Side-chain changes in an antibody Fv modelled against a bacterial elongation factor-like protein

Target, a bacterial translation elongation factor-like protein or one domain of it: MAEELIGKVVHYFNKIGVVVVKVEKGSLAVGDKIKFRHGEHEFEQAVESLQIEKEAVDSIKKGKEAGLKVNEAVKEGWEVYKIA

Starting Fv: VH: EVQLQQSGPELVQPGASVKISCKTSGYTFTNYAMHWVKQSHGKSLEWIGGIYDGYNEISYKQSFKDKATLTVDKSSSTAYMELNSLTSEDSAVYYCATYRFDYWGQGTLVTVSA VL: DILLTQSPAILSVSPGERVSFSCRASQSHGLAVHWFQQRINGSPRLLIEYDSKRPSGIPSRFSGSGSGTDFTLTINSVESEDIADYYCQQMYNDVYTFGSGTKLEIK

In silico complex, binder last:
């Protein structure tokens, strides 16, 4: 499947299972399928929700950050890809 | 320009409490996320905790869990840290830092009199 | 909790020399490392983030590398303004840890 690097994990809240993703290229939206990767560690999931500072949003563009729930633990610096 | 302005130095007695403020200006998207860091004289940096109000989350280093209380007042763009039950071991410079540690306050000296 | 050990505690070099700072994590969890500079009487300054990325405004003589448990900050040609303490940092399990620090002195 085609993968596009769109950004990186800038923070992870382990207790509540939320990552903060900064979009550096393109966009990220609810309903997208994404992949988190660092070295040989990776997993995929759908984007079920996005939050900017207490407000739910449908999408974010380059230069913005948003929180989203993750199915597995990720860490700061992990790359985020959008999957076609 | 982003600035974090901390409250002035404190000279306090053992057993007292102190509340340090950190006011942000020129910075909007992470105003409610703040880290706090302790540095004793001549020592390394020690993370105390972080408050992430936009995510309803506060994290503390275990050793500070009963020592420090982090709050924010978003209407004034000010973060606070209260230190309780002060001892001489709490004498240090305390810094606030933004979410990604890319901006730091000037530091607040707390001196607990012996 | 992660323990970050920096060695040596003090580096003493001449202007123009290449210097490397070592940071060792007690465990590898696939974590990124961040580096900070603190000049005398100054606040810490973010110098390198996510192992090797320079924030805007950081001179190109600073670089970072490493993975796993071993991380390195390098100044390829030391200048007098680089006299400072240098700290590495990681976040694991919602807790940030700073390293023990390395003081850079210029001969």
């Amino acid at each position: 499947m085609a993968e596009e690097l769109i950004g990186k994990v800038v923070h992870y809240f382990n207790k509540i299972g939320v990552v903060v993703v900064k979009v550096e290229k393109g966009s990220l939206a609810v309903g997208d399928k994404i992949k988190f990767r660092h070295g040989e560690h990776e997993f995929e999931q759908a984007v079920e929700s996005l939050q900017i500072e207490k407000e739910a949003v449908d999408s974010i563009k380059k230069g913005k950050e948003a929180g989203l729930k993750v199915n597995e633990a990720v860490k700061e610096g992990w790359e985020v890809y959008k999957i076609a | 320009e982003v600035q974090l302005q901390q409250s002035g130095p404190e000279l306090v007695q053992p057993g007292a409490s102190v509340k340090i403020s950190c006011k942000t200006s020129g910075y909007t998207f992470t105003n409610y996320a703040m880290h706090w860091v302790k540095q004793s004289h001549g020592k390394s940096l020690e993370w105390i905790g972080g408050i992430y109000d936009g995510y309803n989350e506060i994290s503390y280093k275990q050793s500070f869990k009963d020592k420090a209380t982090l709050t924010v007042d978003k209407s004034s763009s000010t973060a606070y840290m209260e230190l309780n039950s002060l001892t001489s071991e709490d004498s240090a410079v305390y810094y606030c830092a933004t979410y990604r540690f890319d901006y730091w306050g000037q530091g607040t000296l707390v001196t607990v009199s012996a | 909790d992660i323990l970050l050990t920096q060695s040596p505690a003090i580096l003493s070099v001449s202007p123009g020399e290449r210097v490397s700072f070592s940071c060792r994590a007690s465990q590898s969890h696939g974590l990124a490392v961040h580096w900070f500079q603190q000049r005398i009487n100054g606040s810490p300054r973010l110098l390198i983030e996510y192992d090797s990325k320079r924030p805007s405004g950081i001179p190109s003589r600073f670089s970072g590398s490493g993975s796993g448990t071993d991380f390195t900050l390098t100044i390829n040609s030391v200048e007098s303004e680089d006299i400072a303490d240098y700290y590495c940092q990681q976040m694991y399990n919602d807790v940030y840890t700073f390293g023990s620090g390395t003081k850079l002195e210029i001969k």

The site on the target centred on strand residues Val10, His11, Phe13, Val18 and Val20, bordered by helical Asn14, Lys15 and Ile16 and by loops carrying Lys54, Lys75 and Glu76. The heavy chain covered Phe13 and reached Lys54, while the light chain met Asn14, Lys75 and Glu76. Binder residues are labelled heavy or light, and numbering is sequential along each chain.

The structures and all effects on binding were computed predictions, plausible estimates that no experiment had checked. Each trial was compared with the parent sequence, the best design up to that point.

Trial 1 introduced heavy Tyr32Phe, and the predicted effect was neutral. This CDR-H1 tyrosine only grazed target Glu53, and phenylalanine made no lasting contact. Light Tyr50 also lost its packing on target Val10. The hydroxyl apparently contributed little, and the parent sequence was kept.

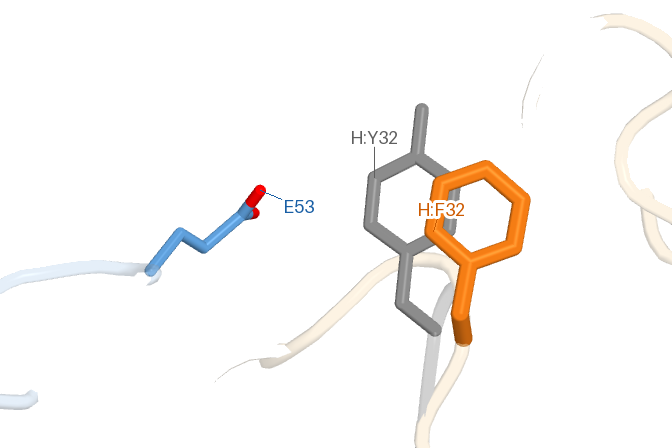
Heavy Tyr32Phe near target Glu53, with the old side chain in gray, the new one in orange and target residues in blue. In every panel, a dashed line is a polar contact in that particular model; the text goes by what most predictions agree on, which may be fewer bonds.

In trial 2, light Leu31Ala was expected to enhance affinity greatly. Both residues packed on target Lys75, but with alanine the neighbouring CDR-L1 backbone gained two hydrogen bonds, from light Gly30 to target Trp78 and from light Ala32 to the backbone of target Glu76. The smaller side chain probably let the loop settle close enough to form these bonds, which demand a short distance and good alignment. This variant became the parent sequence.

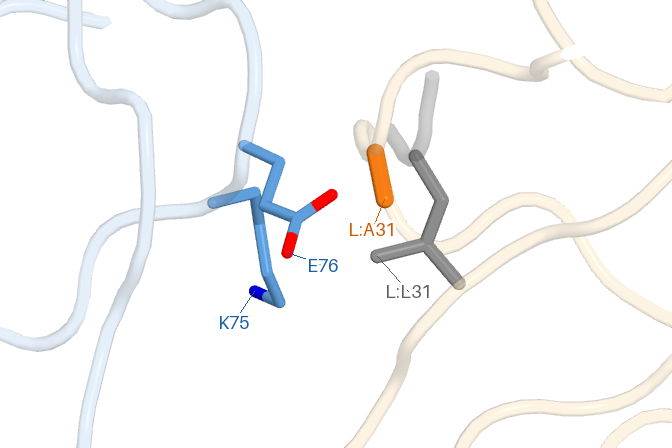
Light Leu31Ala with target Lys75 and Glu76.

Trial 3 made the mutation light Ala32Ser, with a negative predicted effect. Serine preserved the backbone bond to target Glu76 and added a hydrogen bond to that residue's backbone, so the contacts did not explain the decline. A hydroxyl must shed water to enter an interface, and one new bond may not have repaid that cost. Alanine stayed.

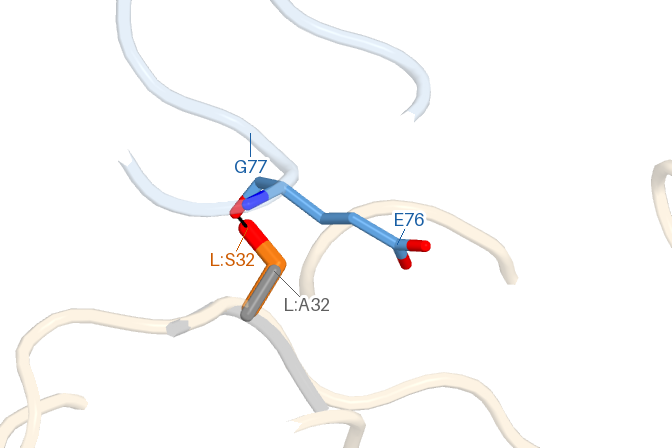
Light Ala32Ser with target Glu76 and Gly77.

Heavy Thr30His, in trial 4, left predicted affinity about the same. Threonine brushed target Glu53, and the larger histidine brushed both Ile52 and Glu53 without engaging either firmly. This CDR-H1 position seemed too peripheral to matter much, and the mutation was not adopted.

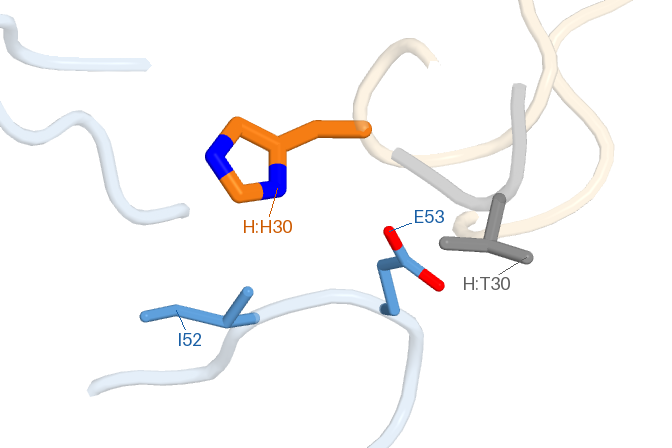
Heavy Thr30His near target Ile52 and Glu53, with the old binder laid onto the new pose.

Trial 5 tested heavy Tyr55Phe, which was expected to reduce affinity. The CDR-H2 tyrosine lay on a nonpolar patch formed by target Phe13, Val18, Val20 and Gly67. Phenylalanine kept this packing and added target Gln51. Elsewhere, heavy Gly54 gained a backbone hydrogen bond to Gln51, while heavy Phe29 packed on target Glu65 and heavy Tyr99 hydrogen-bonded to it. The hydroxyl evidently mattered in some way these contacts did not reveal, and tyrosine was retained.

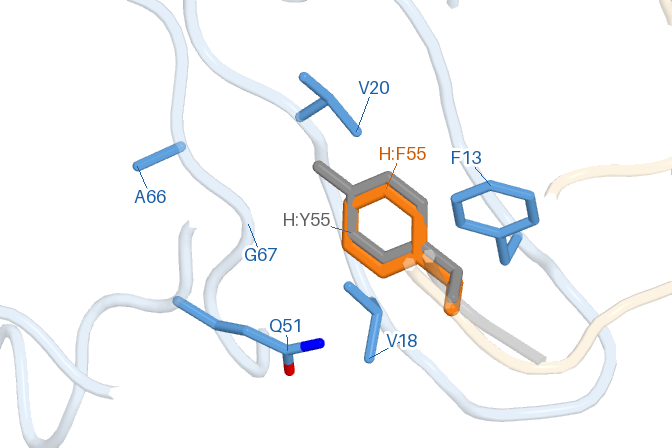
Heavy Tyr55Phe with target Phe13, Val18, Val20, Gln51, Ala66 and Gly67.

Trial 6 combined heavy Tyr52Ile and heavy Gly54Pro, and the predicted effect was strongly negative. In the parent sequence, heavy Tyr52 packed on target His11 and Phe13, and heavy Gly54 shared a backbone hydrogen bond with target Lys54. The variant could not be placed reliably on the target. Isoleucine lacks a flat aromatic face, and proline restricts the backbone and has no amide hydrogen to donate. Either could have disrupted CDR-H2, and both were discarded.

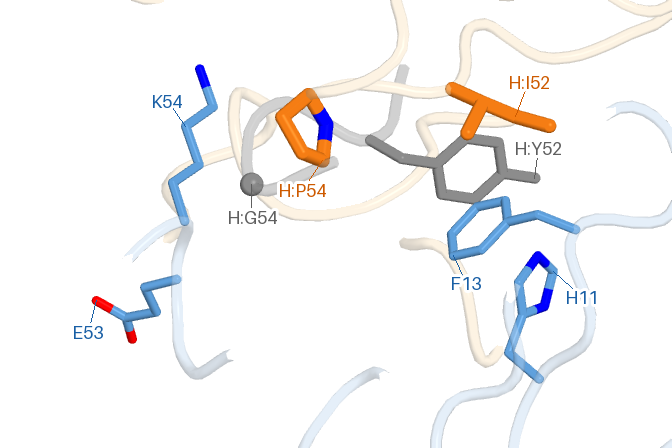
Heavy Tyr52Ile and Gly54Pro with target His11, Phe13, Glu53 and Lys54.

In trial 7, heavy Tyr55Arg had a negative predicted effect. Arginine still packed on target Phe13 and formed hydrogen bonds to Gln51 and the backbone of Glu53, but it no longer covered Val18, Val20 or Gly67. Heavy Gly54 and Asn56 also lost their contacts with target Lys54. A flexible, charged side chain was probably a poor cover for this nonpolar patch, although phenylalanine had shown that covering it was not the whole requirement. The parent sequence was unchanged.

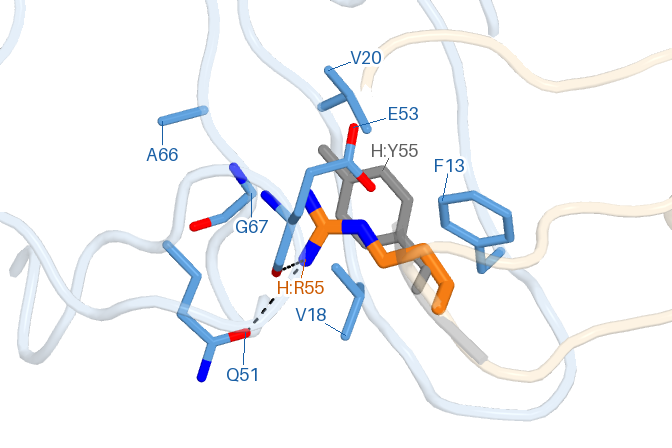
Heavy Tyr55Arg with target Phe13, Val18, Val20, Gln51, Glu53, Ala66 and Gly67.

Trial 8 paired light Ala31Leu with light Asp94Leu, a combination expected to reduce affinity sharply. Light Ala31 had packed on target Lys75, while light Asp94 in CDR-L3 had packed on target Asn14 and hydrogen-bonded to the backbone of Asn14 and Lys15. No dependable bound structure emerged. Leucine at 94 could not make those side-chain hydrogen bonds, but leucine at 31 was already known to be unfavourable in the model, so the second mutation's share was uncertain. Neither was kept.

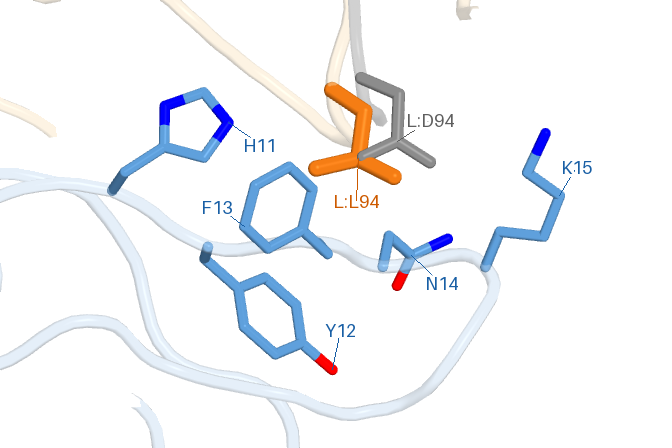
Light Asp94Leu near target His11, Tyr12, Phe13, Asn14 and Lys15, with the variant laid onto the earlier design's pose.

For light Ala31Val, in trial 9, the predicted effect was strongly negative. Valine packed on target Lys75 just as alanine did, so the contacts alone gave no explanation. Taken with the leucine result, the outcome suggested that there was little room here, even for a small branched side chain. Alanine remained.

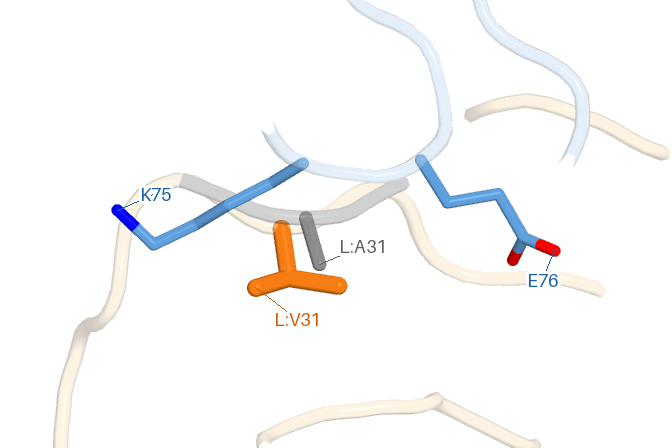
Light Ala31Val with target Lys75 and Glu76.

Trial 10 introduced light Asp94Arg, which was expected to reduce affinity greatly. The model no longer found a convincing arrangement of the complex. Aspartate's short carboxylate is well suited to accepting hydrogen bonds from backbone amides, such as those of target Asn14 and Lys15. Arginine is a long donor and would also bring positive charge near Lys15. This single mutation supported a specific role for the aspartate, which was retained.

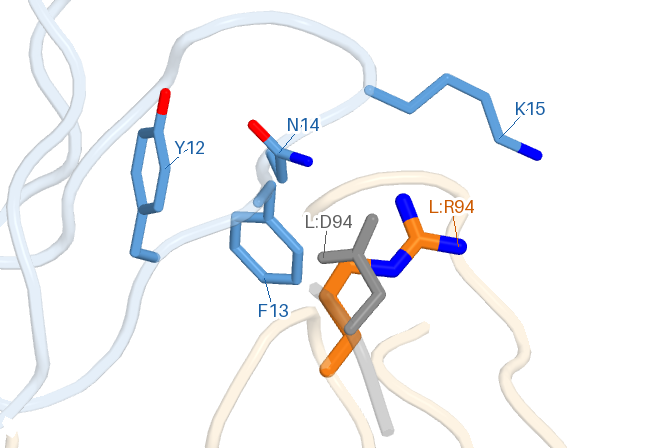
Light Asp94Arg with target Tyr12, Phe13, Asn14 and Lys15.

In trial 11, light His29Gly and light Ala31Leu together had a large negative predicted effect. Light His29 had made a backbone hydrogen bond to target Lys75, whereas glycine scarcely reached it. Leucine packed on Lys75, as alanine had. Farther away, light Tyr50 lost its packing on target Val10, light Lys53 its salt bridge with Glu24, and light Asn93 its hydrogen bond to Asn14. Bulk at 31 may have shifted the light chain, but the glycine's contribution could not be separated. Both mutations were dropped.

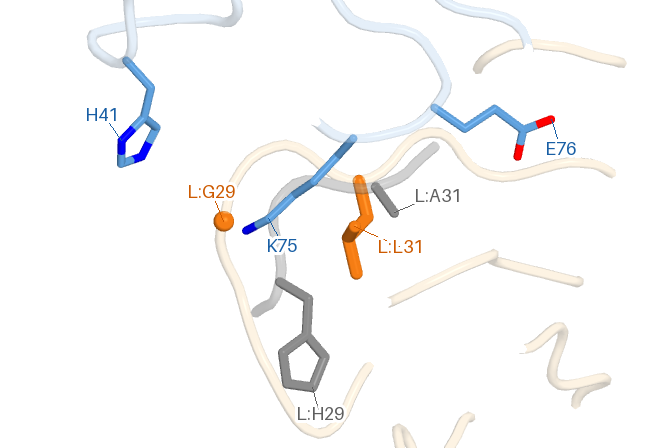
Light His29Gly and Ala31Leu with target His41, Lys75 and Glu76.

Trial 12 made the mutation light Gly30Leu, and the predicted effect was positive. Glycine had offered only a backbone hydrogen bond to target Trp78. Leucine kept that bond and packed on the rings of target His38, His41 and Trp78. The added nonpolar contact apparently outweighed two losses, the packing of heavy Arg100 on target Val10 and the backbone bond of light His29 to target Lys75. Adjacent positions in one loop could thus favour very different sizes. This variant became the parent sequence.

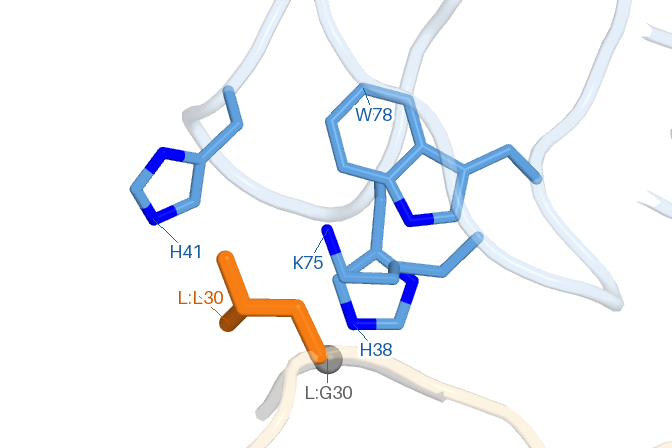
Light Gly30Leu with target His38, His41, Lys75 and Trp78.

Trial 13 applied heavy Tyr32Phe to the new parent sequence, with no appreciable predicted effect. As before, a glancing contact with target Glu53 disappeared, consistent with a position at the margin of the interface. Tyrosine was left in place.

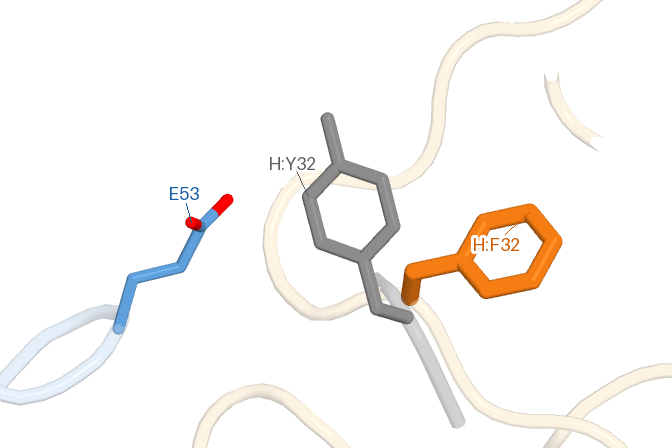
Heavy Tyr32Phe near target Glu53.

With heavy Asn56Tyr, in trial 14, affinity was expected to stay about the same. The CDR-H2 asparagine both hydrogen-bonded to target Lys54 and packed on it, whereas tyrosine only packed. An aromatic ring against the long lysine side chain may have compensated for the lost bond. The mutation was not carried forward.

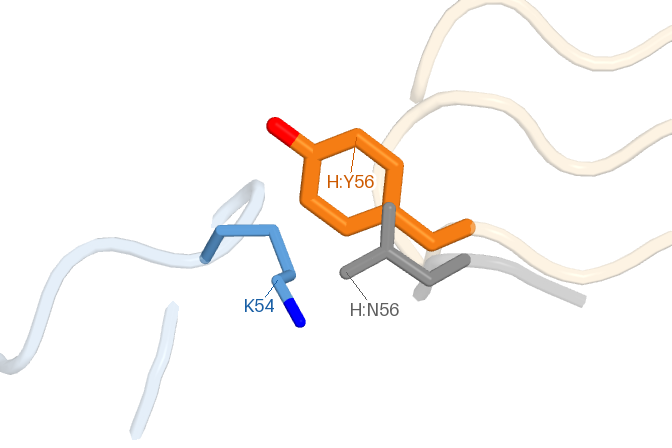
Heavy Asn56Tyr with target Lys54.

Trial 15 combined heavy Glu57Phe and light Met91Leu, and the pair was expected to enhance affinity. Heavy Glu57 had packed on target Phe13 and Ile16 and formed a salt bridge with Lys15. Phenylalanine gave up the salt bridge and packed on all three. In CDR-L3, methionine had packed on target Glu76, and leucine reached His11 as well. Heavy Arg100 regained its packing on target Val10, while light Tyr50 lost contact with Gly77. Better nonpolar packing plausibly outweighed the salt bridge, but neither mutation was tested alone. Both entered the parent sequence.

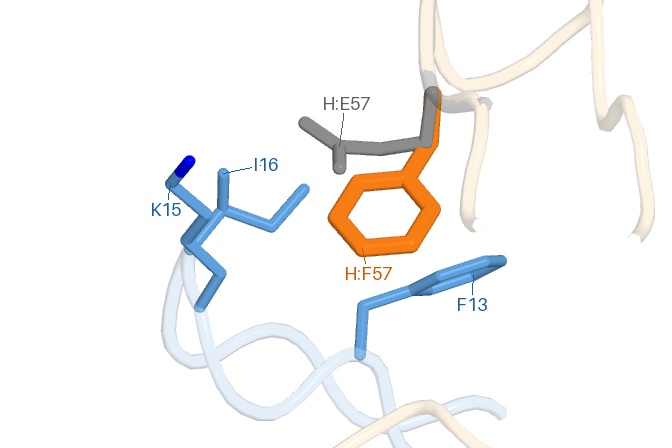
Heavy Glu57Phe with target Phe13, Lys15 and Ile16.

In trial 16, the predicted effect of heavy Tyr99Asn was neutral. This CDR-H3 tyrosine packed on target His11 and hydrogen-bonded to Glu65, whereas asparagine only skimmed Glu65. Heavy Asp53 also lost a backbone bond to target Lys54, but heavy Asn56 gained packing on Lys54, and heavy Arg100 was no longer close to the like charge of target Lys22. These changes may have offset one another, and tyrosine was kept.

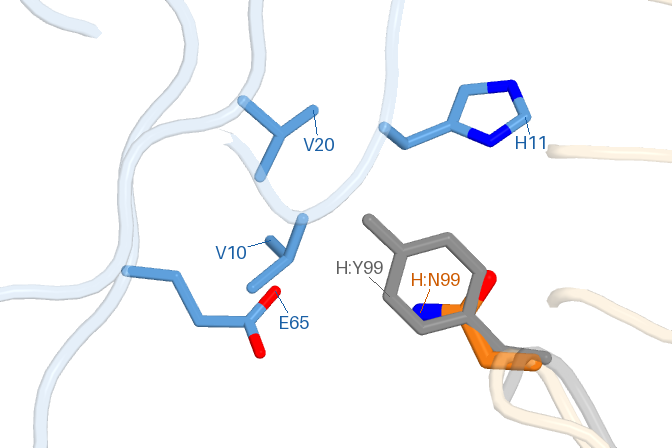
Heavy Tyr99Asn with target Val10, His11, Val20 and Glu65.

The best design came from trial 15 and carried light Gly30Leu, Leu31Ala and Met91Leu together with heavy Glu57Phe. Its interface was modelled with confidence, and its predicted binding was far better than that of the starting Fv.

Final Fv: VH: EVQLQQSGPELVQPGASVKISCKTSGYTFTNYAMHWVKQSHGKSLEWIGGIYDGYNFISYKQSFKDKATLTVDKSSSTAYMELNSLTSEDSAVYYCATYRFDYWGQGTLVTVSA VL: DILLTQSPAILSVSPGERVSFSCRASQSHLAAVHWFQQRINGSPRLLIEYDSKRPSGIPSRFSGSGSGTDFTLTINSVESEDIADYYCQQLYNDVYTFGSGTKLEIK

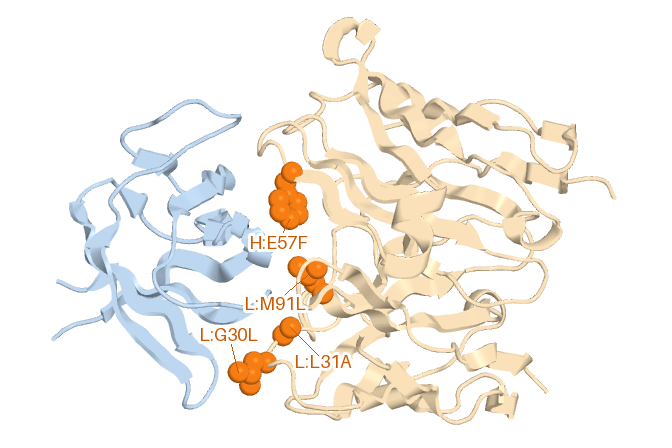
The whole final complex, with the target in pale blue, the binder in pale orange and the side chains that differ from the start as orange spheres.

Against this target, the predictions favoured a CDR-L1 backbone bonded to Glu76 and Trp78, with alanines at light 31 and 32 and a leucine at light 30 covering target His38, His41 and Trp78. They favoured aspartate at light 94 against the backbone of target Asn14 and Lys15, and tyrosine at heavy 55 over target Phe13, Val18 and Val20. Heavy Phe57 and light Leu91, which extended nonpolar packing, were supported as a pair, as was keeping heavy Tyr52 and Gly54. Heavy 30, 32, 56 and 99 tolerated the substitutions tried without gain. The changes to avoid were larger side chains at light 31, serine at light 32, loss of the carboxylate at light 94, and phenylalanine or arginine at heavy 55, even where the model showed new contacts.